# Fitting a helical minibinder to a fungal thioesterase domain

An exposed β-sheet poses a mixed chemical problem. Aliphatic and aromatic side chains lie beside acids and bases, so a partner must cover the nonpolar patches while accommodating the charges between them. Here the sheet belongs to a thioesterase domain-containing protein from Tremellomycetes, and the partner is an 81-residue minibinder. Nothing is measured experimentally: all structures and binding effects are computed predictions.

Target sequence: MACLRFLDKCWQTTLAKGGHDRNVLSSLRLLEARPGYLRGVFKIGGKHLNNHNTIHGGVILSLTDTITSLSLSTHGISAPTGVSVNISTEFVRPGGIDGSDLIIVGRVEQLGRTLAYTRCEFYTPPAPPAPPPVQTTTTTDTSASTPDGAGAGEVGLGLGKLVAYGSQTKFMGGAKPILRFSKDGEDEIPLEEQK

Starting binder: SQLEAQLRALIQWYRAFQKKDKADVRNMKAQIKEAKRQGDKAAKFLIAVLKLRLKFAPKPAKHILEHKLEDIQELRAAIAS

Co-folded model of the target and the binder:
Amino acid sequence: MACLRFLDKCWQTTLAKGGHDRNVLSSLRLLEARPGYLRGVFKIGGKHLNNHNTIHGGVILSLTDTITSLSLSTHGISAPTGVSVNISTEFVRPGGIDGSDLIIVGRVEQLGRTLAYTRCEFYTPPAPPAPPPVQTTTTTDTSASTPDGAGAGEVGLGLGKLVAYGSQTKFMGGAKPILRFSKDGEDEIPLEEQK
Amino acid sequence: SQLEAQLRALIQWYRAFQKKDKADVRNMKAQIKEAKRQGDKAAKFLIAVLKLRLKFAPKPAKHILEHKLEDIQELRAAIAS
């Protein structure tokens, strides 16, 4: 979990600065990270709602910025991860109400010396499985217990429906890795081994 | 019915998104063409940014449309049952 620990440190540093991310996005929790991949969950609260009482599109845009920027830190780049050049979000369906969760997957598509291109996807959580009866019978909601036959790693994400698709282009401006991680993100690898 | 109205709206959304996506690509290409005429340092930077965005533009469009197609198919199945 070395990659995730590094990302948690980056995120806590960002929150400690007390800016926009702390004021609006502090309920974001990071769940999984490996080079080029980040998964988090965001708890929607009353302060995040638009006039339809669903999550404000501006909050989703802010999460696009934060998640795709944090995704660059999966390659060992500490915050700040460059300067935003373009942030784009396509809204596909309503994102949820007060008390709902949003699952967010961040990915690095390309990381160059000068420019980086990242993306993210927002999903509703999957329907929860039916709770087991207390000490009596075993009744299982089979629709919730049977993922679409895919491999364990991908199927285990537990994703609902696509809410939004985001992307960001960043000017890297000398942002450099300070460490590196194994492919599964579990171990830190010294930079001298890359050369 | 309510389901049939939802299906019609979903199909309209799908078609509108395709048109928007094509228009967005055309607009980025037009911005590159204009930036080439300007030719200064800022224009060259914008060209590099837009080329990178165009390189990856098909992936989000495909992903979004695939999810919406699944929604349409689910609704058709529900109406047929």
């Amino acid at each position: 979990m070395a990659c995730l620990r590094f990302l948690d440190k980056c995120w806590q540093t960002t929150l400690a600065k007390g800016g926009h991310d702390r004021n609006v996005l502090s309920s974001l929790r990071l769940l999984e990270a490996r080079p080029g991949y980040l998964r988090g969950v965001f708890k929607i609260g009353g302060k995040h709602l638009n006039n339809h009482n669903t999550i404000h599109g501006g909050v989703i845009l802010s999460l696009t910025d934060t998640i795709t920027s944090l995704s660059l830190s999966t390659h060992g780049i500490s915050a700040p991860t460059g300067v935003s050049v373009n942030i784009s979000t396509e809204f596909v369906r309503p994102g949820g109400i007060d008390g709902s969760d949003l699952i967010i997957v961040g990915r690095v598509e390309q990381l160059g010396r000068t420019l980086a291109y990242t993306r993210c996807e927002f999903y509703t959580p999957p329907a929860p499985p039916a709770p087991p009866p207390v000490q009596t019978t075993t009744t299982t909601d089979t629709s919730a217990s049977t993922p679409d036959g895919a491999g364990a790693g991908e199927v285990g994400l537990g994703l609902g429906k696509l809410v939004a698709y985001g992307s960001q282009t960043k000017f890297m401006g000398g942002a450099k890795p300070i460490l590196r991680f194994s492919k599964d993100g579990e171990d830190e690898i010294p930079l001298e081994e890359q050369k | 019915s309510q389901l049939e109205a939802q299906l019609r709206a979903l199909i309209q959304w799908y078609r509108a998104f395709q048109k928007k996506d094509k228009a967005d690509v055309r607009n980025m290409k037009a911005q590159i063409k204009e930036a080439k005429r300007q030719g200064d340092k800022a224009a060259k930077f914008l060209i590099a940014v837009l080329k990178l965005r165009l390189k990856f533009a098909p992936k989000p469009a495909k992903h979004i449309l695939e999810h919406k197609l699944e929604d349409i198919q689910e609704l058709r199945a529900a109406i047929a049952s």

The binder's second helix lies across the target's strands and reaches the adjoining loops, while its first helix approaches target Glu90 and Val92. Each trial mutates the best design so far and is compared with it; only improvements are carried forward.

## Trial 1: Phe45Tyr and Phe56Glu

Together, Phe45Tyr and Phe56Glu weaken predicted binding. On helix 2, Phe45 originally covers target Val85 and Leu115, and Phe56 lies against target Glu109, Gln110 and Tyr117. The variant cannot be placed reliably. A carboxylate beside Glu109 could be repelled, but either mutation may be responsible.

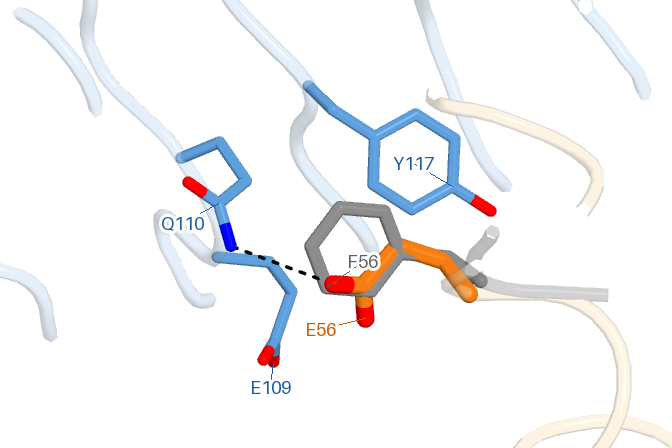
Phe56Glu, with the old side chain gray, the new one orange, and target Glu109, Gln110 and Tyr117 blue. Each close-up shows one of several predicted models, with close polar atoms joined by dashes; a bond that most other predictions lack is treated as absent in the text.

## Trial 2: Leu52Ala

Leu52Ala is inferior by the score. This helix 2 leucine nestles among target Gln110, Leu115 and Tyr117, and without it no dependable binding geometry emerges. A methyl group is probably too small to cover that patch.

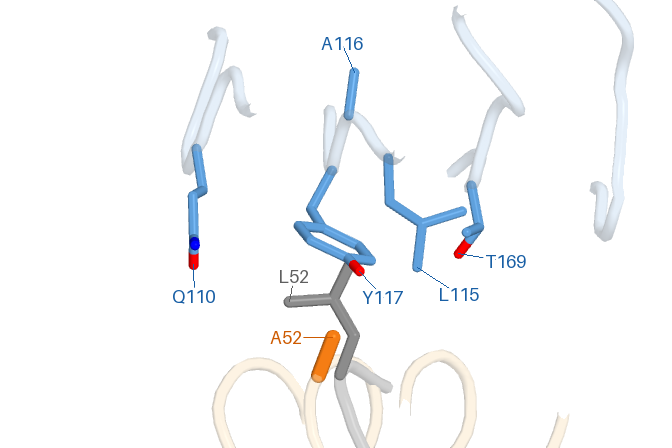
Leu52Ala beside target Gln110, Leu115 and Tyr117.

## Trial 3: Ala48Val and Lys68Gln

Combining Ala48Val with Lys68Gln on helix 2 is expected to reduce affinity. Ala48 only grazes target Leu115, whereas Lys68 rests against target Val92 and hydrogen-bonds to its backbone. The mutant's placement is uncertain, leaving both crowding and a disturbed hydrogen bond as possible causes.

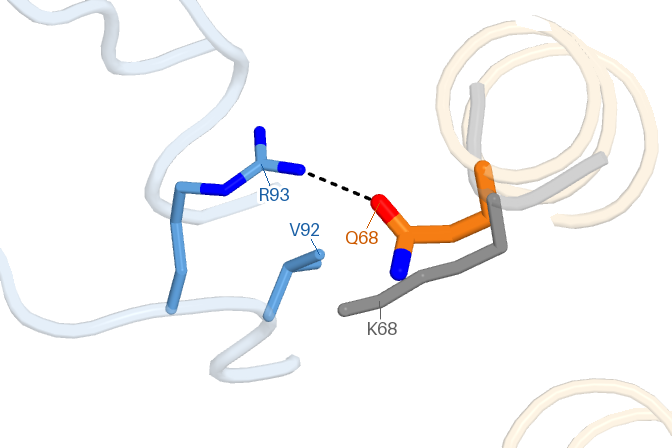
Lys68Gln near target Val92 and Arg93.

## Trial 4: Phe17Ala

Phe17Ala leaves predicted binding essentially unchanged. The helix 1 ring just brushes target Glu90, and alanine makes no persistent contact. Elsewhere, gains and losses may offset each other: binder Phe56 (through its backbone) and His63 gain hydrogen bonds to target Arg119 and Glu121, respectively, while binder Trp13 leaves target Val92.

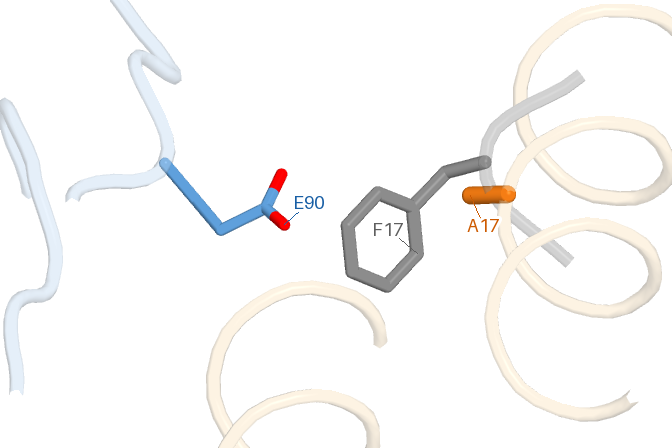
Phe17Ala with target Glu90.

## Trial 5: Phe56Leu

Phe56Leu is predicted to diminish binding. With the ring gone from target Glu109, Gln110 and Tyr117, the complex is poorly defined. Leucine is also nonpolar, which suggests that the ring's size or flat shape matters.

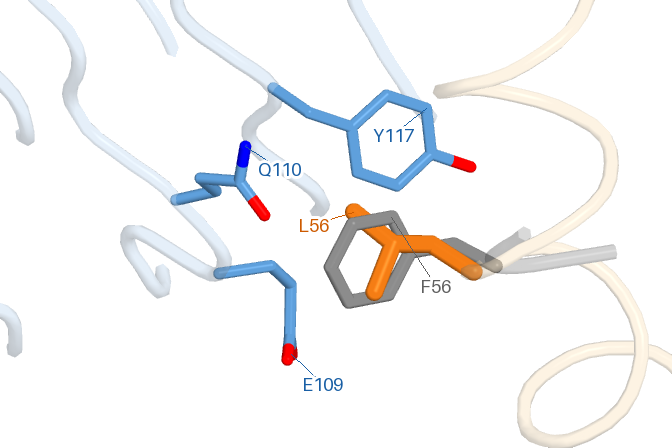
Phe56Leu facing target Glu109, Gln110 and Tyr117.

## Trial 6: Asp24Arg

With Asp24Arg, predicted binding is much stronger. The helix 1 aspartate holds a negative charge near target Glu90, whereas arginine forms a salt bridge with it. Turning repulsion into attraction probably explains the gain, despite binder Trp13 losing contact with target Val92. This becomes the best design so far.

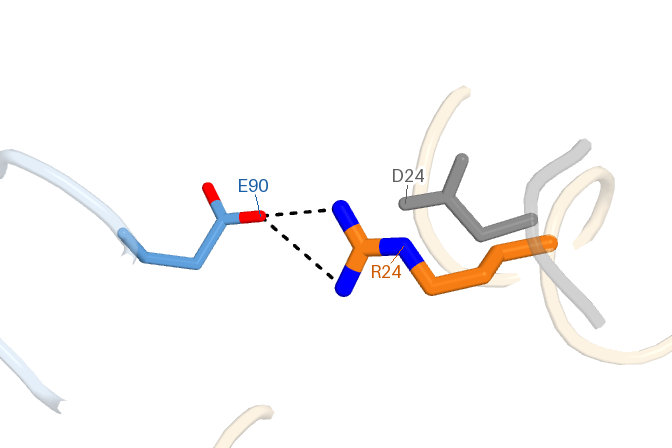
Asp24Arg beside target Glu90.

## Trial 7: Lys19Ala

Lys19Ala makes little difference by the score. Neither side chain at this helix 1 position engages the target consistently, so there appears to be little to lose.

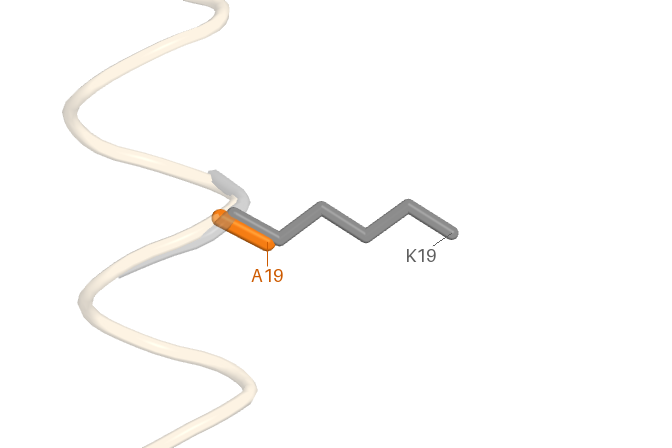
Lys19Ala, with no target residue near enough to draw.

## Trial 8: Leu52Trp

Leu52Trp is expected to reduce affinity sharply. The indole keeps leucine's contacts with target Gln110, Leu115 and Tyr117 and adds Ala116, but binder Phe45 and Val49 both lose their hold on target Leu115. The larger group may prop its neighbours away from the sheet. Taken with the alanine result, this suggests a site suited to intermediate size.

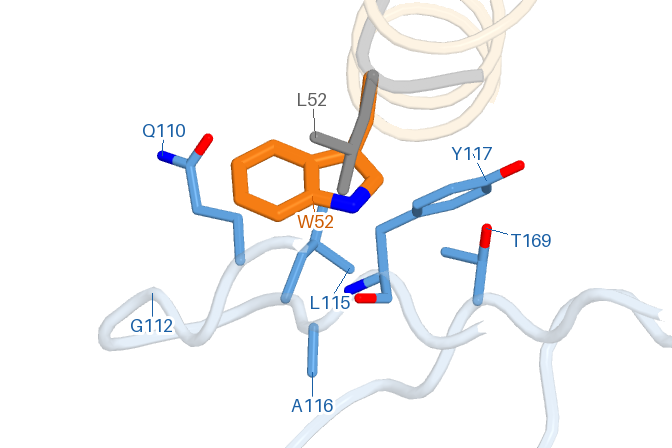
Leu52Trp among target Gln110, Leu115, Ala116 and Tyr117.

## Trial 9: Arg24Lys and Ile64Met

The pair Arg24Lys and Ile64Met is far inferior by the score. Beforehand, Arg24 pairs with target Glu90, and Ile64 on helix 2 touches target Glu90, Val92 and Tyr165. Afterwards, no trustworthy arrangement is found. Preserving charge and nonpolar character seems insufficient, though the two mutations' effects cannot be separated.

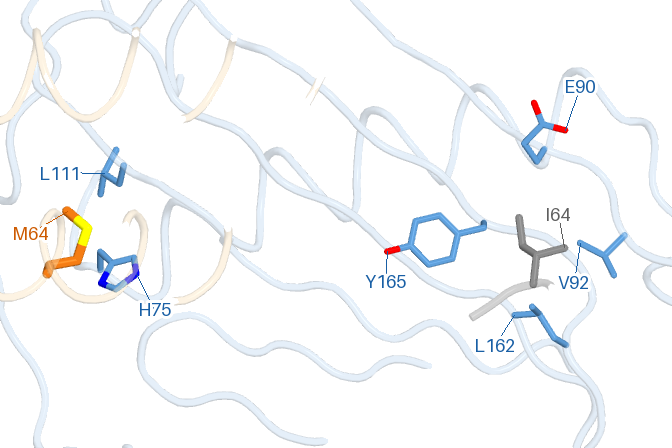
Ile64Met, overlaid on the earlier design's pose, near target Glu90, Val92 and Tyr165.

## Trial 10: Pro60Tyr and His63Ile

Pro60Tyr with His63Ile is predicted to boost binding greatly. Both positions keep contact with target Tyr165, although isoleucine gives up histidine's contact with target Glu121. Binder Arg53 gains a hydrogen bond to target Asn86, and target Val92 now meets binder Trp13 while losing close contact with binder Ile64 and Lys68.

Proline lacks the amide hydrogen that helices use, so replacing it may steady helix 2, and isoleucine may suit the target's aromatic ring. Neither mutation can be credited alone, and both join Arg24 in the best design so far.

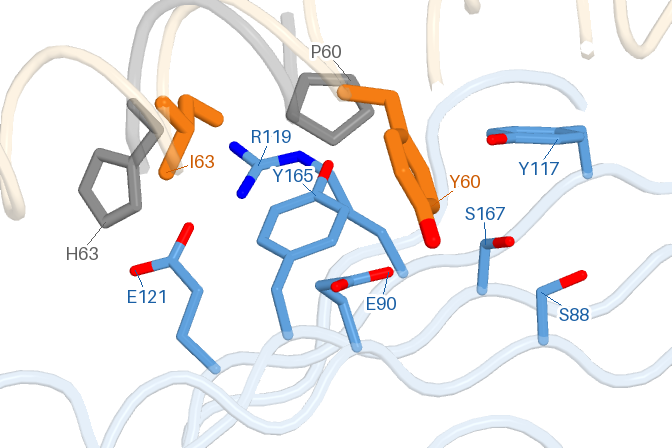
Pro60Tyr and His63Ile near target Glu90, Glu121 and Tyr165.

## Trial 11: Ile64Val

Predicted binding is weaker with Ile64Val. The shorter side chain still reaches target Tyr165 but no longer Glu90. Binder Tyr60 gains a hydrogen bond to that glutamate, while binder Arg53 loses its bond to target Asn86. Isoleucine's extra carbon may help seat the helix.

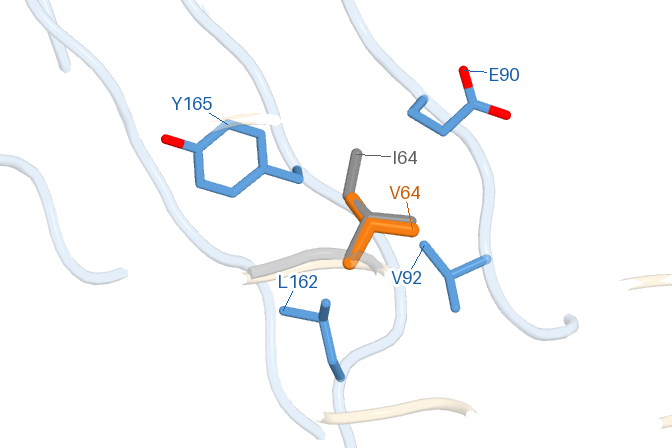
Ile64Val with target Glu90, Val92, Leu162 and Tyr165.

## Trial 12: Phe56Leu and Lys68Leu

Phe56Leu plus Lys68Leu is expected to reduce affinity substantially. Phe56 lies against target Glu109, Gln110 and Tyr117 before the change, while Lys68 only skims target Val92. The variant has no convincing docked arrangement. Since Phe56Leu alone is unfavourable in the starting design, it probably contributes here.

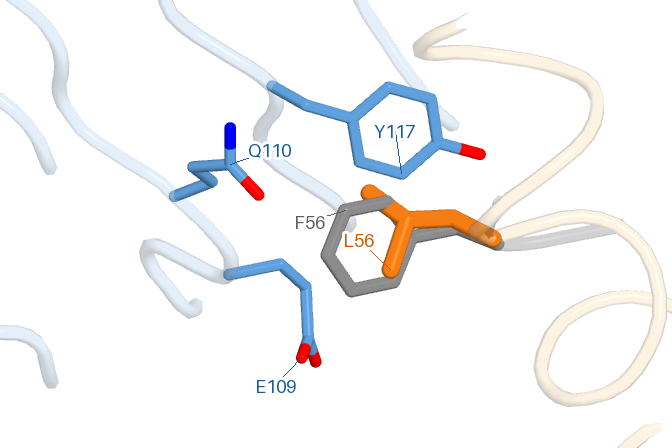
Phe56Leu beside target Glu109, Gln110 and Tyr117.

## Trial 13: His67Ile

His67Ile gives much weaker predicted binding. This helix 2 position keeps target Leu162 but trades target Tyr123 for Val92. Binder Trp13 loses that valine, and the hydrogen bond from binder Arg53 to target Asn86 disappears. A branched side chain may fit less well than the flat imidazole, shifting contacts along the interface.

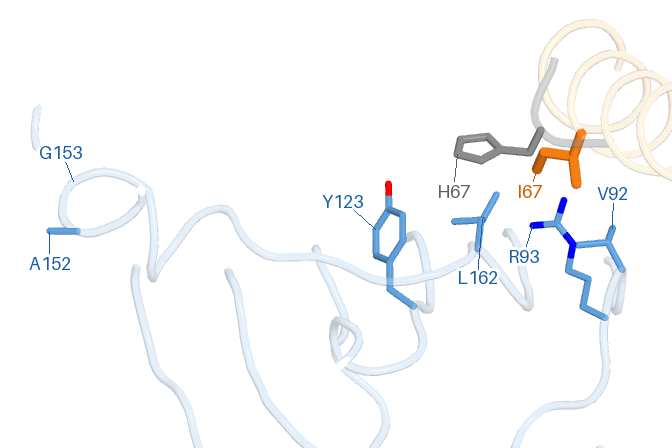
His67Ile among target Val92, Tyr123 and Leu162.

## Trial 14: Val49Ser

Val49Ser is about neutral by the score. On helix 2, valine sits against target Val85 and Leu115, whereas serine scarcely reaches them or target Thr169. Binder His67 also loses target Tyr123. The contacts do not explain why these losses are tolerated.

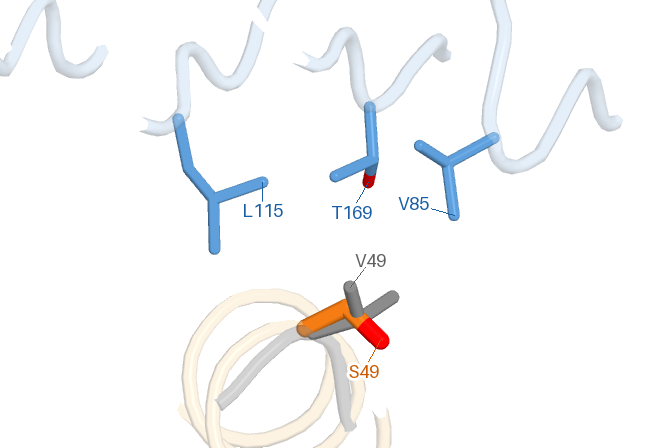
Val49Ser near target Val85, Leu115 and Thr169.

## Trial 15: Tyr60Arg

Tyr60Arg is expected to enhance affinity. Arginine preserves the contact with target Tyr165 and adds a salt bridge to target Glu90. Its long chain and charged tip plausibly suit a spot where an aromatic ring adjoins an acid. The mutation is carried forward.

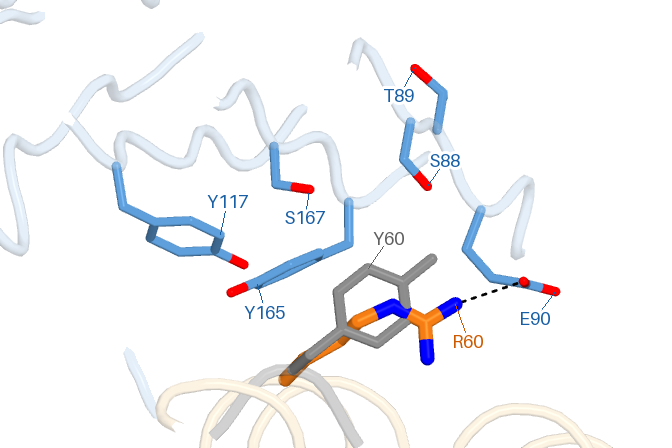
Tyr60Arg with target Glu90 and Tyr165.

## Trial 16: Glu66Phe and Glu70Asp

Predicted binding holds steady with Glu66Phe and Glu70Asp. Neither helix 2 glutamate has a lasting target contact, nor does the new aspartate. Phenylalanine reaches target Pro147, with no evident net benefit for the pair.

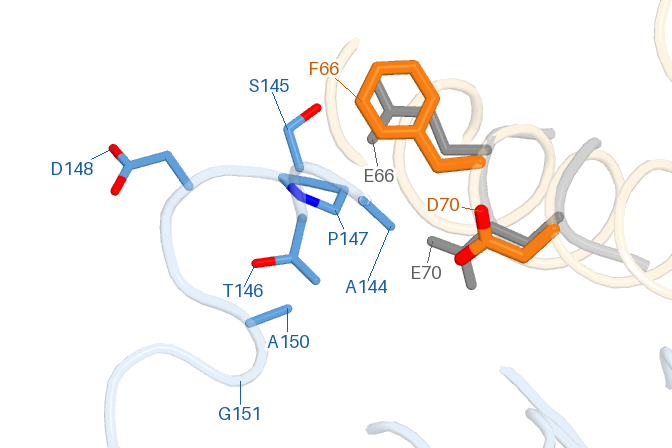
Glu66Phe and Glu70Asp near target Thr146, Pro147 and Asp148.

## Trial 17: Glu74Ser

Glu74Ser has no appreciable effect on computed affinity. A salt bridge from late in helix 2 to target Lys161 gives way to a glancing contact. The loss may be cheap because binder Asp71 also pairs with that lysine.

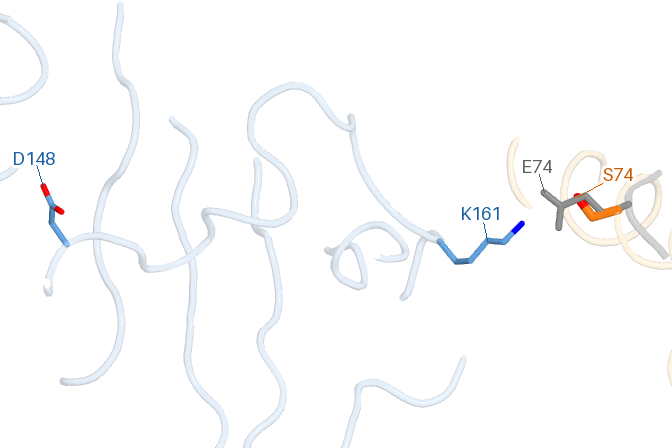
Glu74Ser beside target Asp148 and Lys161.

## The resulting design

The overall best comes from trial 15. It differs from the start by Asp24Arg, Pro60Arg and His63Ile, is far superior by the score, and has a confidently modelled interface.

Final binder: SQLEAQLRALIQWYRAFQKKDKARVRNMKAQIKEAKRQGDKAAKFLIAVLKLRLKFAPKRAKIILEHKLEDIQELRAAIAS

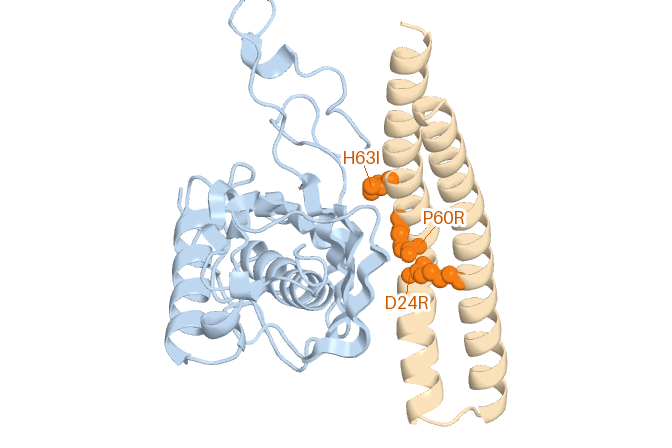
The final complex, with the target pale blue, the binder pale orange, and side chains that differ from the start as orange spheres.

## What this target asks of a binder

The predictions favour positive charge around target Glu90. Binder Lys20 and Arg60 form the salt bridges in the final model. Arg24, highly beneficial when introduced, no longer shows a steady contact there, so part of its value may lie in removing an acid.

They also favour closely fitted side chains along helix 2: a medium-sized leucine at 52 and an aromatic ring at 56 against target Gln110 and Tyr117, isoleucine at 64 against target Glu90 and Tyr165, and histidine at 67 beside target Tyr123 and Leu162. Isoleucine at 63 is supported only in combination with replacing Pro60. Binder positions 17, 19, 49, 66, 70 and 74 tolerate the mutations tried.

By these predictions, a binder should avoid an acid at 24, a very small or very large residue at 52, loss of the ring at 56 or 67, and a shorter side chain at 64.